Reading substitutions in a minibinder for PTPRB

The target is a fibronectin type-III domain of human receptor-type tyrosine-protein phosphatase beta (PTPRB).

Target sequence: PSPVKDIGISTKANSLLISWSHGSGNVERYRLMLMDKGILVHGGVVDKHATSYAFHGLTPGYLYNLTVMTEAAGLQNYRWKLVRTA

Starting binder: SSVREDMAALMRASREAKKAGTVDEAFRILVDVAERYPLVRLAAFQLNYHPGGLAKLEAFLVEQLKKVPKGSEDAKDMRESIALLREERRAEQ

Predicted complex (target, then binder):
Amino acid sequence: PSPVKDIGISTKANSLLISWSHGSGNVERYRLMLMDKGILVHGGVVDKHATSYAFHGLTPGYLYNLTVMTEAAGLQNYRWKLVRTA
Amino acid sequence: SSVREDMAALMRASREAKKAGTVDEAFRILVDVAERYPLVRLAAFQLNYHPGGLAKLEAFLVEQLKKVPKGSEDAKDMRESIALLREERRAEQ
């Protein structure tokens, strides 16, 4: 599977709303990961039709690594970026 | 390898890198795992736990930016991430 396209992020003090577009290739699920200094602090899995996900309970002003993974048939890909809460 | 195996390997390497005595030793540990496991392009972010880790991460991203096509989504995302790192470093001074 290919990485997602066009990651959009709507930031608030305690939450992040993540949006994306489907990449090329087969996708069975998306895995959302939010990491603080290399530690996975939040995560979720959504089905292949999803184009958004929300993280809640975040610390204001923190710098996180956001990674969106695509998974299919034992294969994976991902796209990441840093993001700061308000 | 599976996503589960790659994440487990990254978590093990992260713990070892956190215990490393220098940022350079931590970076070497993370590069080693990156060579063996497909998902470990995330590994550089473990450097945040060391003095100078944010600087090492910024330097890493600047070098990676040279390797991606100008105008690509990867380049745009890397530039945005570098800007946030620079803000974080200034705030810590």

All structures and binding effects here are computed, not measured.

Mutant 1 changes the starting binder, our first incumbent, by D74F, L84F and E87K in helix 5. D74 and E87 form salt bridges with target R79 and R84, while L84 rests against target L63, L82 and V83. What happens?

Prediction: The effect is strongly negative, with no reliable bound structure. Removing acids that face arginines is a plausible cause, as is crowding at position 84. The starting binder remains the incumbent until a mutant beats it.

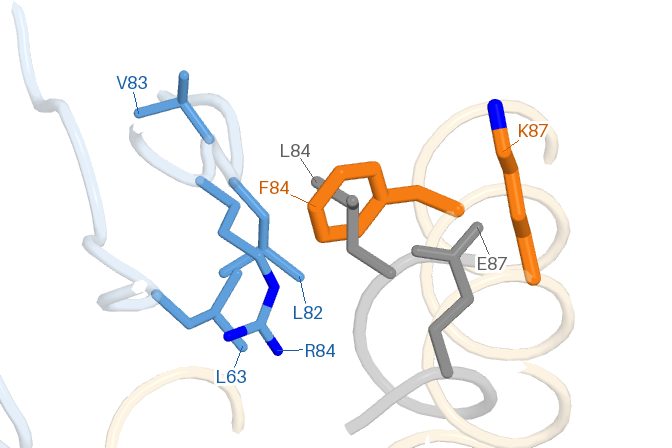
Binder L84F and E87K near target L63, L82, V83 and R84, with old side chains gray, new ones orange and target residues blue. Dashes in these pictures mark polar contacts in a single prediction; some don't hold up in repeat predictions, and the text doesn't count them.

Mutant 2 carries D6K, R41A and L85P. D6 grazes target Q76, R41 hydrogen-bonds to target Y78, and L85 brushes target L63 and L82. How does it fare?

Prediction: Binding is expected to fall sharply, and no trustworthy complex emerges. Proline may disrupt helix 5, and alanine cannot make the arginine's hydrogen bond.

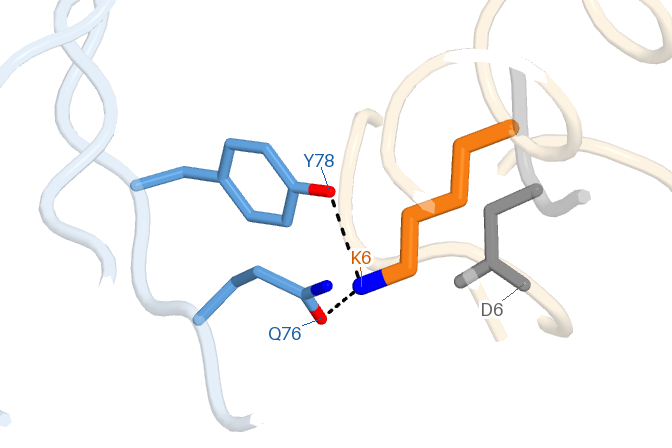
Binder D6K beside target Q76 and Y78.

Mutant 3 combines L42M, L84F and E87I. L42, in helix 3, lies against target T67, Y78 and W80; L84 covers the target's L63/L82/V83 patch, and E87 pairs with target R84. What follows?

Prediction: The effect is negative. The binder shifts, M42 trades leucine's packing for a backbone hydrogen bond to target Y78, and I87 makes no lasting contact. F84 reaches the patch but loses leucine's backbone bond to target R84. Poorer nonpolar fit may be responsible.

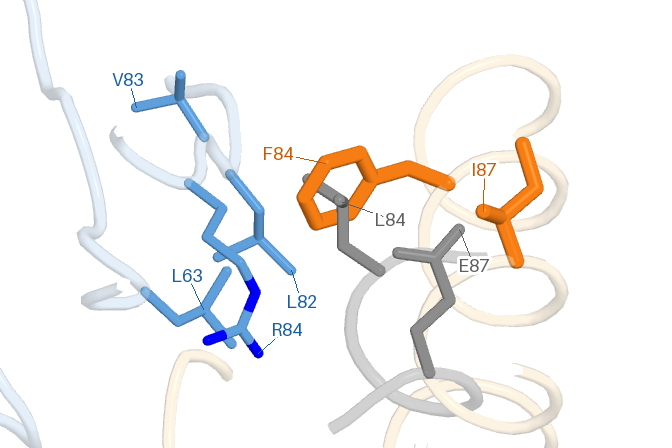
Binder L84F and E87I with target L63, L82, V83 and R84.

Mutant 4 makes L39Q, D77E and E88V. L39 touches target M69 and Y78, D77 bridges to target R79 and K81, and E88 meets target L63 and R84. What is the net result?

Prediction: The effect is roughly neutral. In a shifted pose, Q39 makes a backbone hydrogen bond with target Y78, E77 keeps the salt bridge to target K81, and V88 leans on target R84. The acid at 88 appears dispensable.

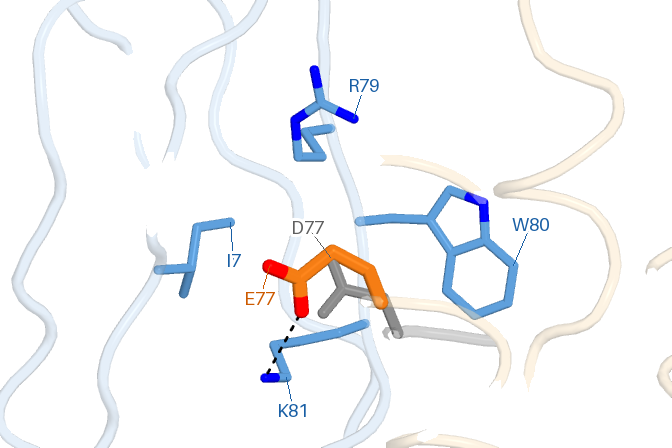
Binder D77E among target I7, R79, W80 and K81.

Mutant 5 pairs Y49A with E73D. Y49 sits against target K37 and I39. E73 touches target K5, bridges to target R79 and hydrogen-bonds to the backbone of target D6, close to that residue's like charge. Does shortening both matter?

Prediction: Computed binding hardly changes. A49 only skims target K37, and D73 touches target R79 without the salt bridge or backbone bond. Neither those bonds nor the tyrosine ring seems essential.

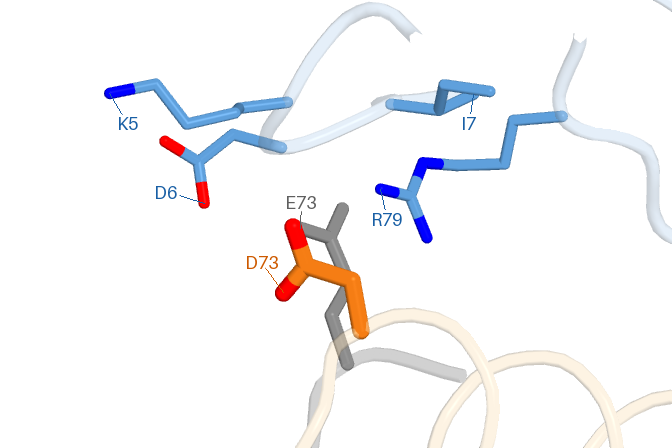
Binder E73D near target K5, D6, I7 and R79.

Mutant 6 introduces Y49H and L84M, where tyrosine meets target K37 and I39 and leucine meets target L63, L82 and V83. Which way does binding move?

Prediction: The pair is predicted to diminish binding. Both residues keep their partners, and H49 adds a hydrogen bond to the target K37 backbone, so the contacts do not explain the loss. Since position 49 tolerates alanine, methionine is the likelier culprit.

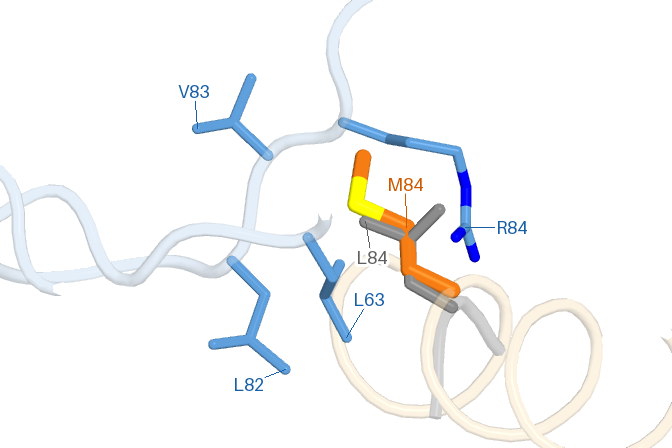
Binder L84M against target L63, L82, V83 and R84.

Mutant 7 has E73D, E87L and E88D. E73 forms a salt bridge with target R79, and both E87 and E88 do so with target R84. What should we expect?

Prediction: The effect is about neutral. D73 again touches target R79 without bridging, and L87 has no stable partner, but D88 still pairs with target R84. That arginine apparently does not need both acids.

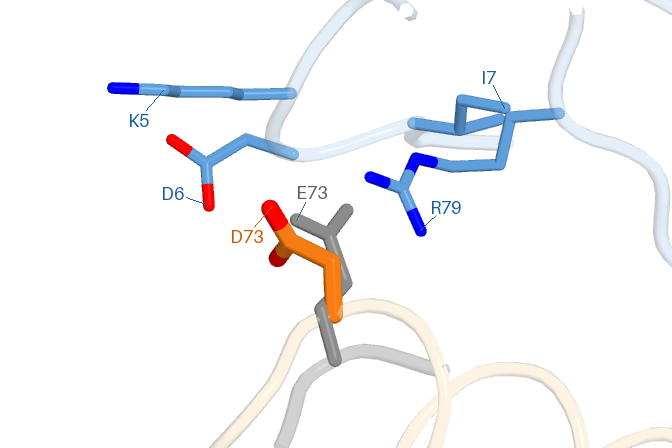
Binder E73D with target K5, D6, I7 and R79.

Mutant 8 brings together D6N, F45M and E80M. D6 lightly touches target Q76, F45 lies across target N65, W80 and L82, and E80 pairs with target K81. What is the outcome?

Prediction: The effect is negative. N6 gains a hydrogen bond to target Q76, but M80 loses the salt bridge, and neither M45 nor binder L42 now touches target W80. Lost aromatic packing and charge pairing probably outweigh the new bond.

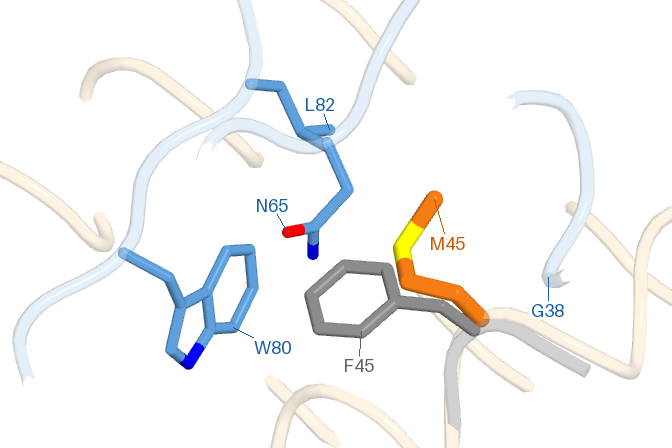
Binder F45M near target G38, N65, W80 and L82.

Mutant 9 uses L39Y and E80R. L39 contacts target M69 and Y78, and E80 bridges to target K81. How does the complex respond?

Prediction: A large loss of binding is expected, and the binder cannot be placed with confidence. Arginine would face a like charge at target K81, and tyrosine may be too bulky; either could be responsible.

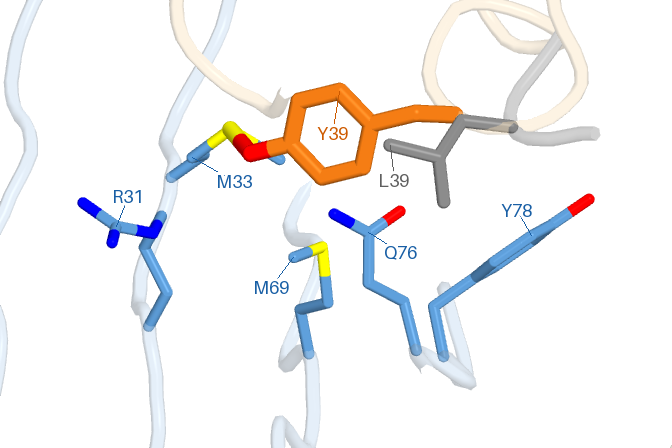
Binder L39Y among target R31, M33, M69, Q76 and Y78.

Mutant 10 contains P38N, E73F and L84H. P38 brushes target Y78, E73 sits by target K5, D6 and R79, and L84 covers the target's L63/L82/V83 patch. Better or worse?

Prediction: The effect is strongly negative, leaving no dependable bound arrangement. A nonpolar ring among charges and a polar ring on a hydrophobic patch both look like mismatches.

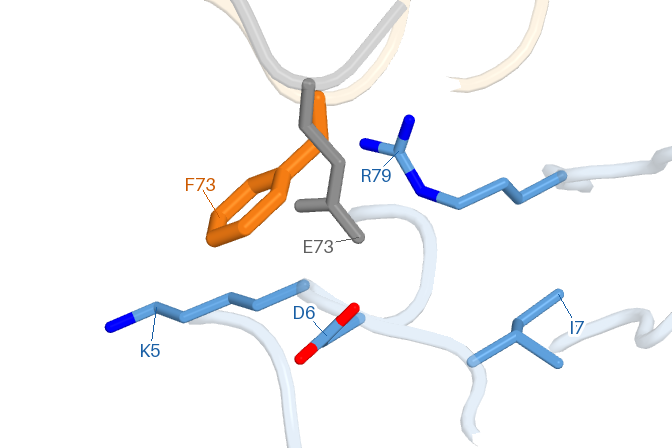
Binder E73F beside target K5, D6, I7 and R79.

Mutant 11 makes S14Y, D77G and E88D. S14, in helix 1, has no regular target partner; D77 bridges to target R79 and K81, and E88 to target R84. What results?

Prediction: These substitutions are predicted to diminish binding greatly. Y14 reaches target K37 and D88 keeps its bridge, but G77 only grazes target K81, and helix 3 loses contacts. With E88D tolerated in mutant 7, suspicion falls on the added tyrosine or on glycine, which removes charge and may loosen helix 5.

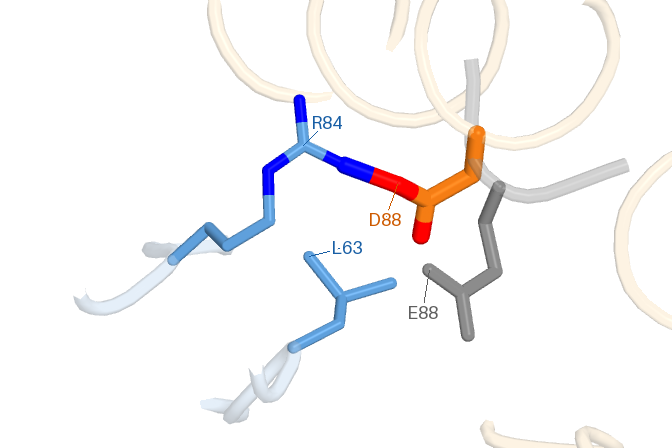
Binder E88D with target L63 and R84.

Mutant 12 couples E73A with D77R. Both original acids pair with target R79, and D77 also with target K81. What does the exchange do?

Prediction: The effect is severely negative, and no credible complex forms. A positive charge now faces a basic stretch of target strand, so repulsion likely replaces attraction.

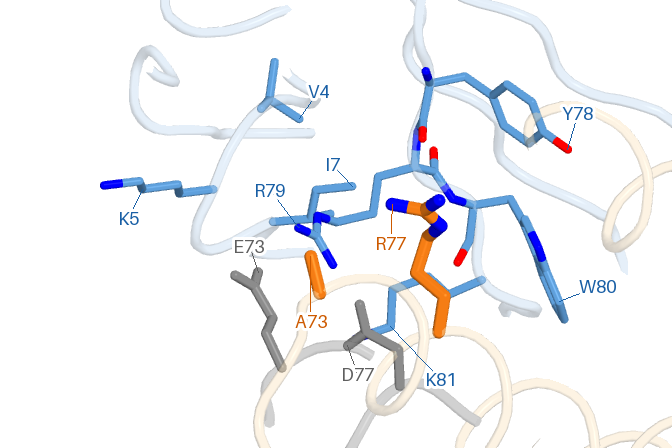
Binder D77R and E73A, laid onto the earlier design's pose, near target K5, R79, W80 and K81.

Mutant 13 applies F45R, Q46M and L61H. F45 touches target N65, W80 and L82, Q46 touches target G38, and L61 reaches target W80 from helix 4. How does it compare?

Prediction: Modelled binding declines. R45 retains only target N65, M46 skims target K37 and G38, and H61 still meets target W80. As in mutant 8, the loss accompanies removal of the phenyl ring, suggesting that the tryptophan favors an aromatic neighbor.

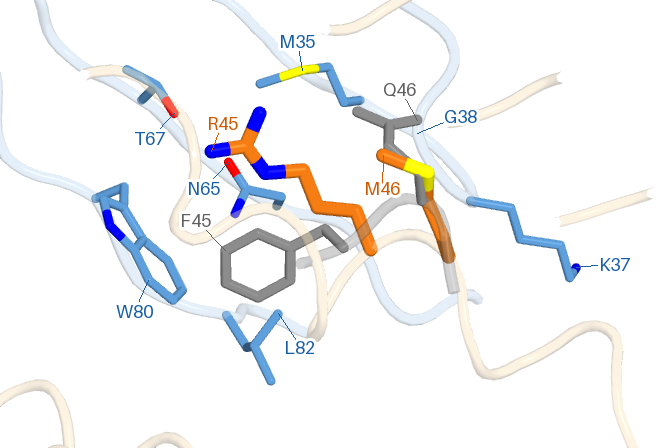
Binder F45R and Q46M near target K37, G38, N65, W80 and L82.

Mutant 14 joins L39S to L84M. The first leucine contacts target M69 and Y78, the second target L63, L82 and V83. What is the effect?

Prediction: It is negative. S39 swaps packing for a backbone hydrogen bond to target Y78, binder V3 loses target M69, and M84 keeps leucine's contacts. L84M is shared with mutant 6, hinting that leucine's branched shape fits better, though serine may contribute.

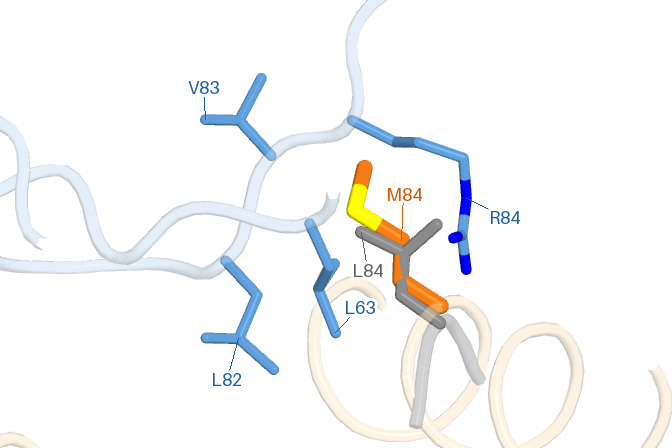
Binder L84M with target L63, L82, V83 and R84.

Mutant 15 tries L61I and E80D, where leucine touches target W80 and glutamate pairs with target K81. Does binding change?

Prediction: The effect is essentially neutral. I61 and D80 preserve those interactions, suggesting that chemical character matters more here than exact shape.

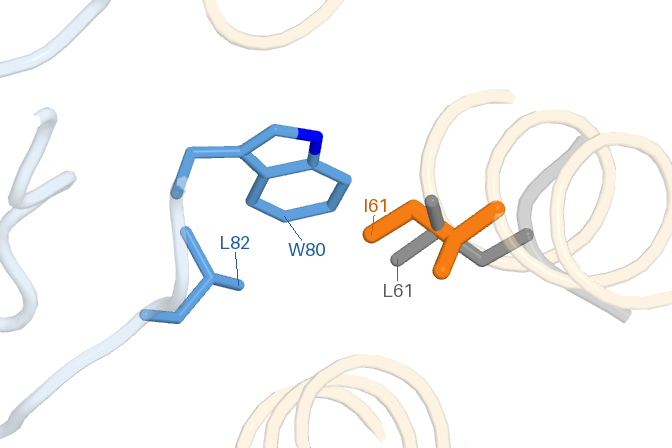
Binder L61I next to target W80 and L82.

Mutant 16 carries L39Q and E88K. L39 lies against target M69 and Y78, while E88 touches target L63 and bridges to target R84. What comes of this?

Prediction: Computed binding stays about level. The pose shifts as in mutant 4, with Q39 making a backbone bond to target Y78, and K88 touches only target L63. Even charge reversal is tolerated, perhaps because binder E87 remains available to target R84.

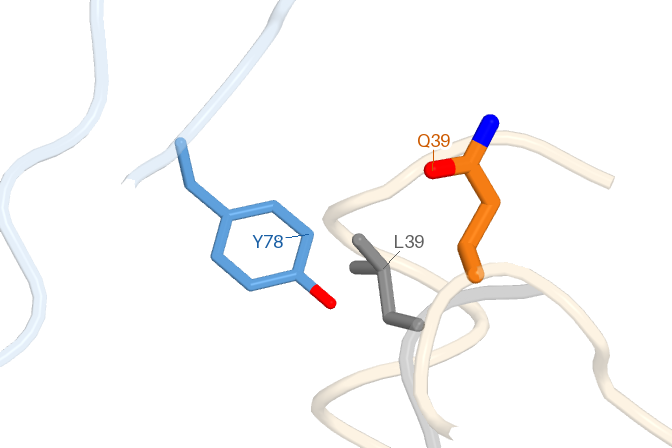
Binder L39Q by target Y78, with the old binder laid onto the new pose.

Mutant 17 makes D6N and D74E. D6 grazes target Q76, and D74 forms a salt bridge with target R79. How does it fare?

Prediction: The pair is predicted to boost binding, and this mutant becomes the incumbent. N6 hydrogen-bonds to target Q76, while E74 has no persistent contact. The neutral amide may suit the glutamine better than an acid does, but D6N also appears in the unsuccessful mutant 8, and neither substitution is tested alone.

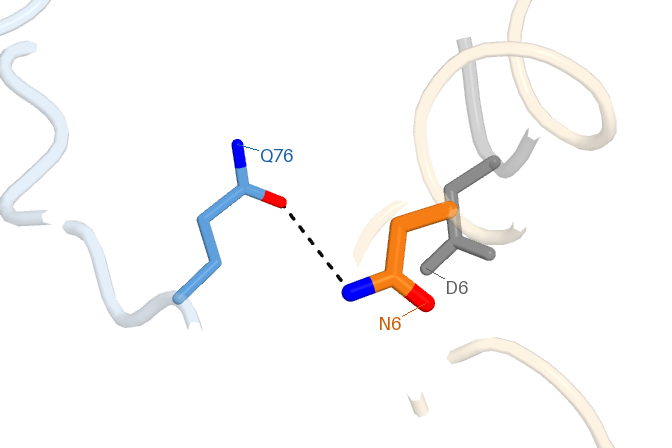
Binder D6N beside target Q76.

Mutant 18 adds V31E in helix 2, Y37Q in the following loop and V40L in helix 3 to that incumbent. None of these residues consistently touches the target. What happens?

Prediction: The effect is positive, and all three substitutions are kept. The new residues also stay off the target, but binder M7 gains contact with target M33 and E74 with target R79, while Y49 leaves target K37. Subtle repacking of the binder's helices could be the cause, though the contacts do not settle it.

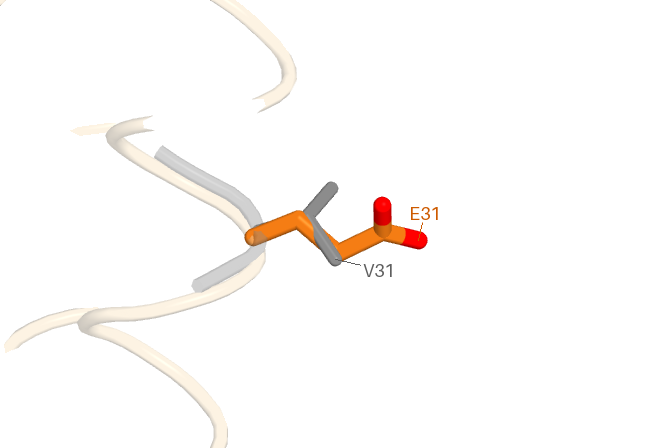
Binder V31E, with no target residue close enough to be drawn.

Mutant 18 is the best design overall. It carries D6N, V31E, Y37Q, V40L and D74E, has a confidently modelled interface, and is predicted to bind far better than the start.

Final binder: SSVRENMAALMRASREAKKAGTVDEAFRILEDVAERQPLLRLAAFQLNYHPGGLAKLEAFLVEQLKKVPKGSEEAKDMRESIALLREERRAEQ

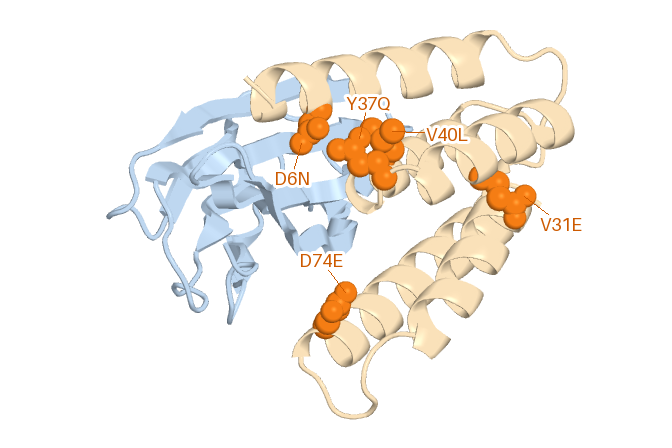
The whole final complex, with the target pale blue, the binder pale orange and side chains that differ from the start as orange spheres.

What does this target want? With the caveat that every substitution is tested in combination, the predictions favor a hydrophobic center: binder L42, aromatic F45 and an aliphatic residue at 61 around target W80, and leucine at 84 on target L63, L82 and V83. Beside it, they favor acids at binder 73, 77 and 80, facing target R79 and K81, with either aspartate or glutamate accepted. The best design also has glutamate at 74 and an amide at 6 bonded to target Q76.

Binder positions 49, 87 and 88 look more forgiving, although every tolerated mutant keeps an acid at 87 or 88 for target R84. Position 39 accepts leucine or glutamine, and positions away from the interface are worth varying. The predictions argue against positive charge at 77 or 80, replacing F45 or L84, bulky rings at 39, 73 or 74, and proline or glycine within helix 5.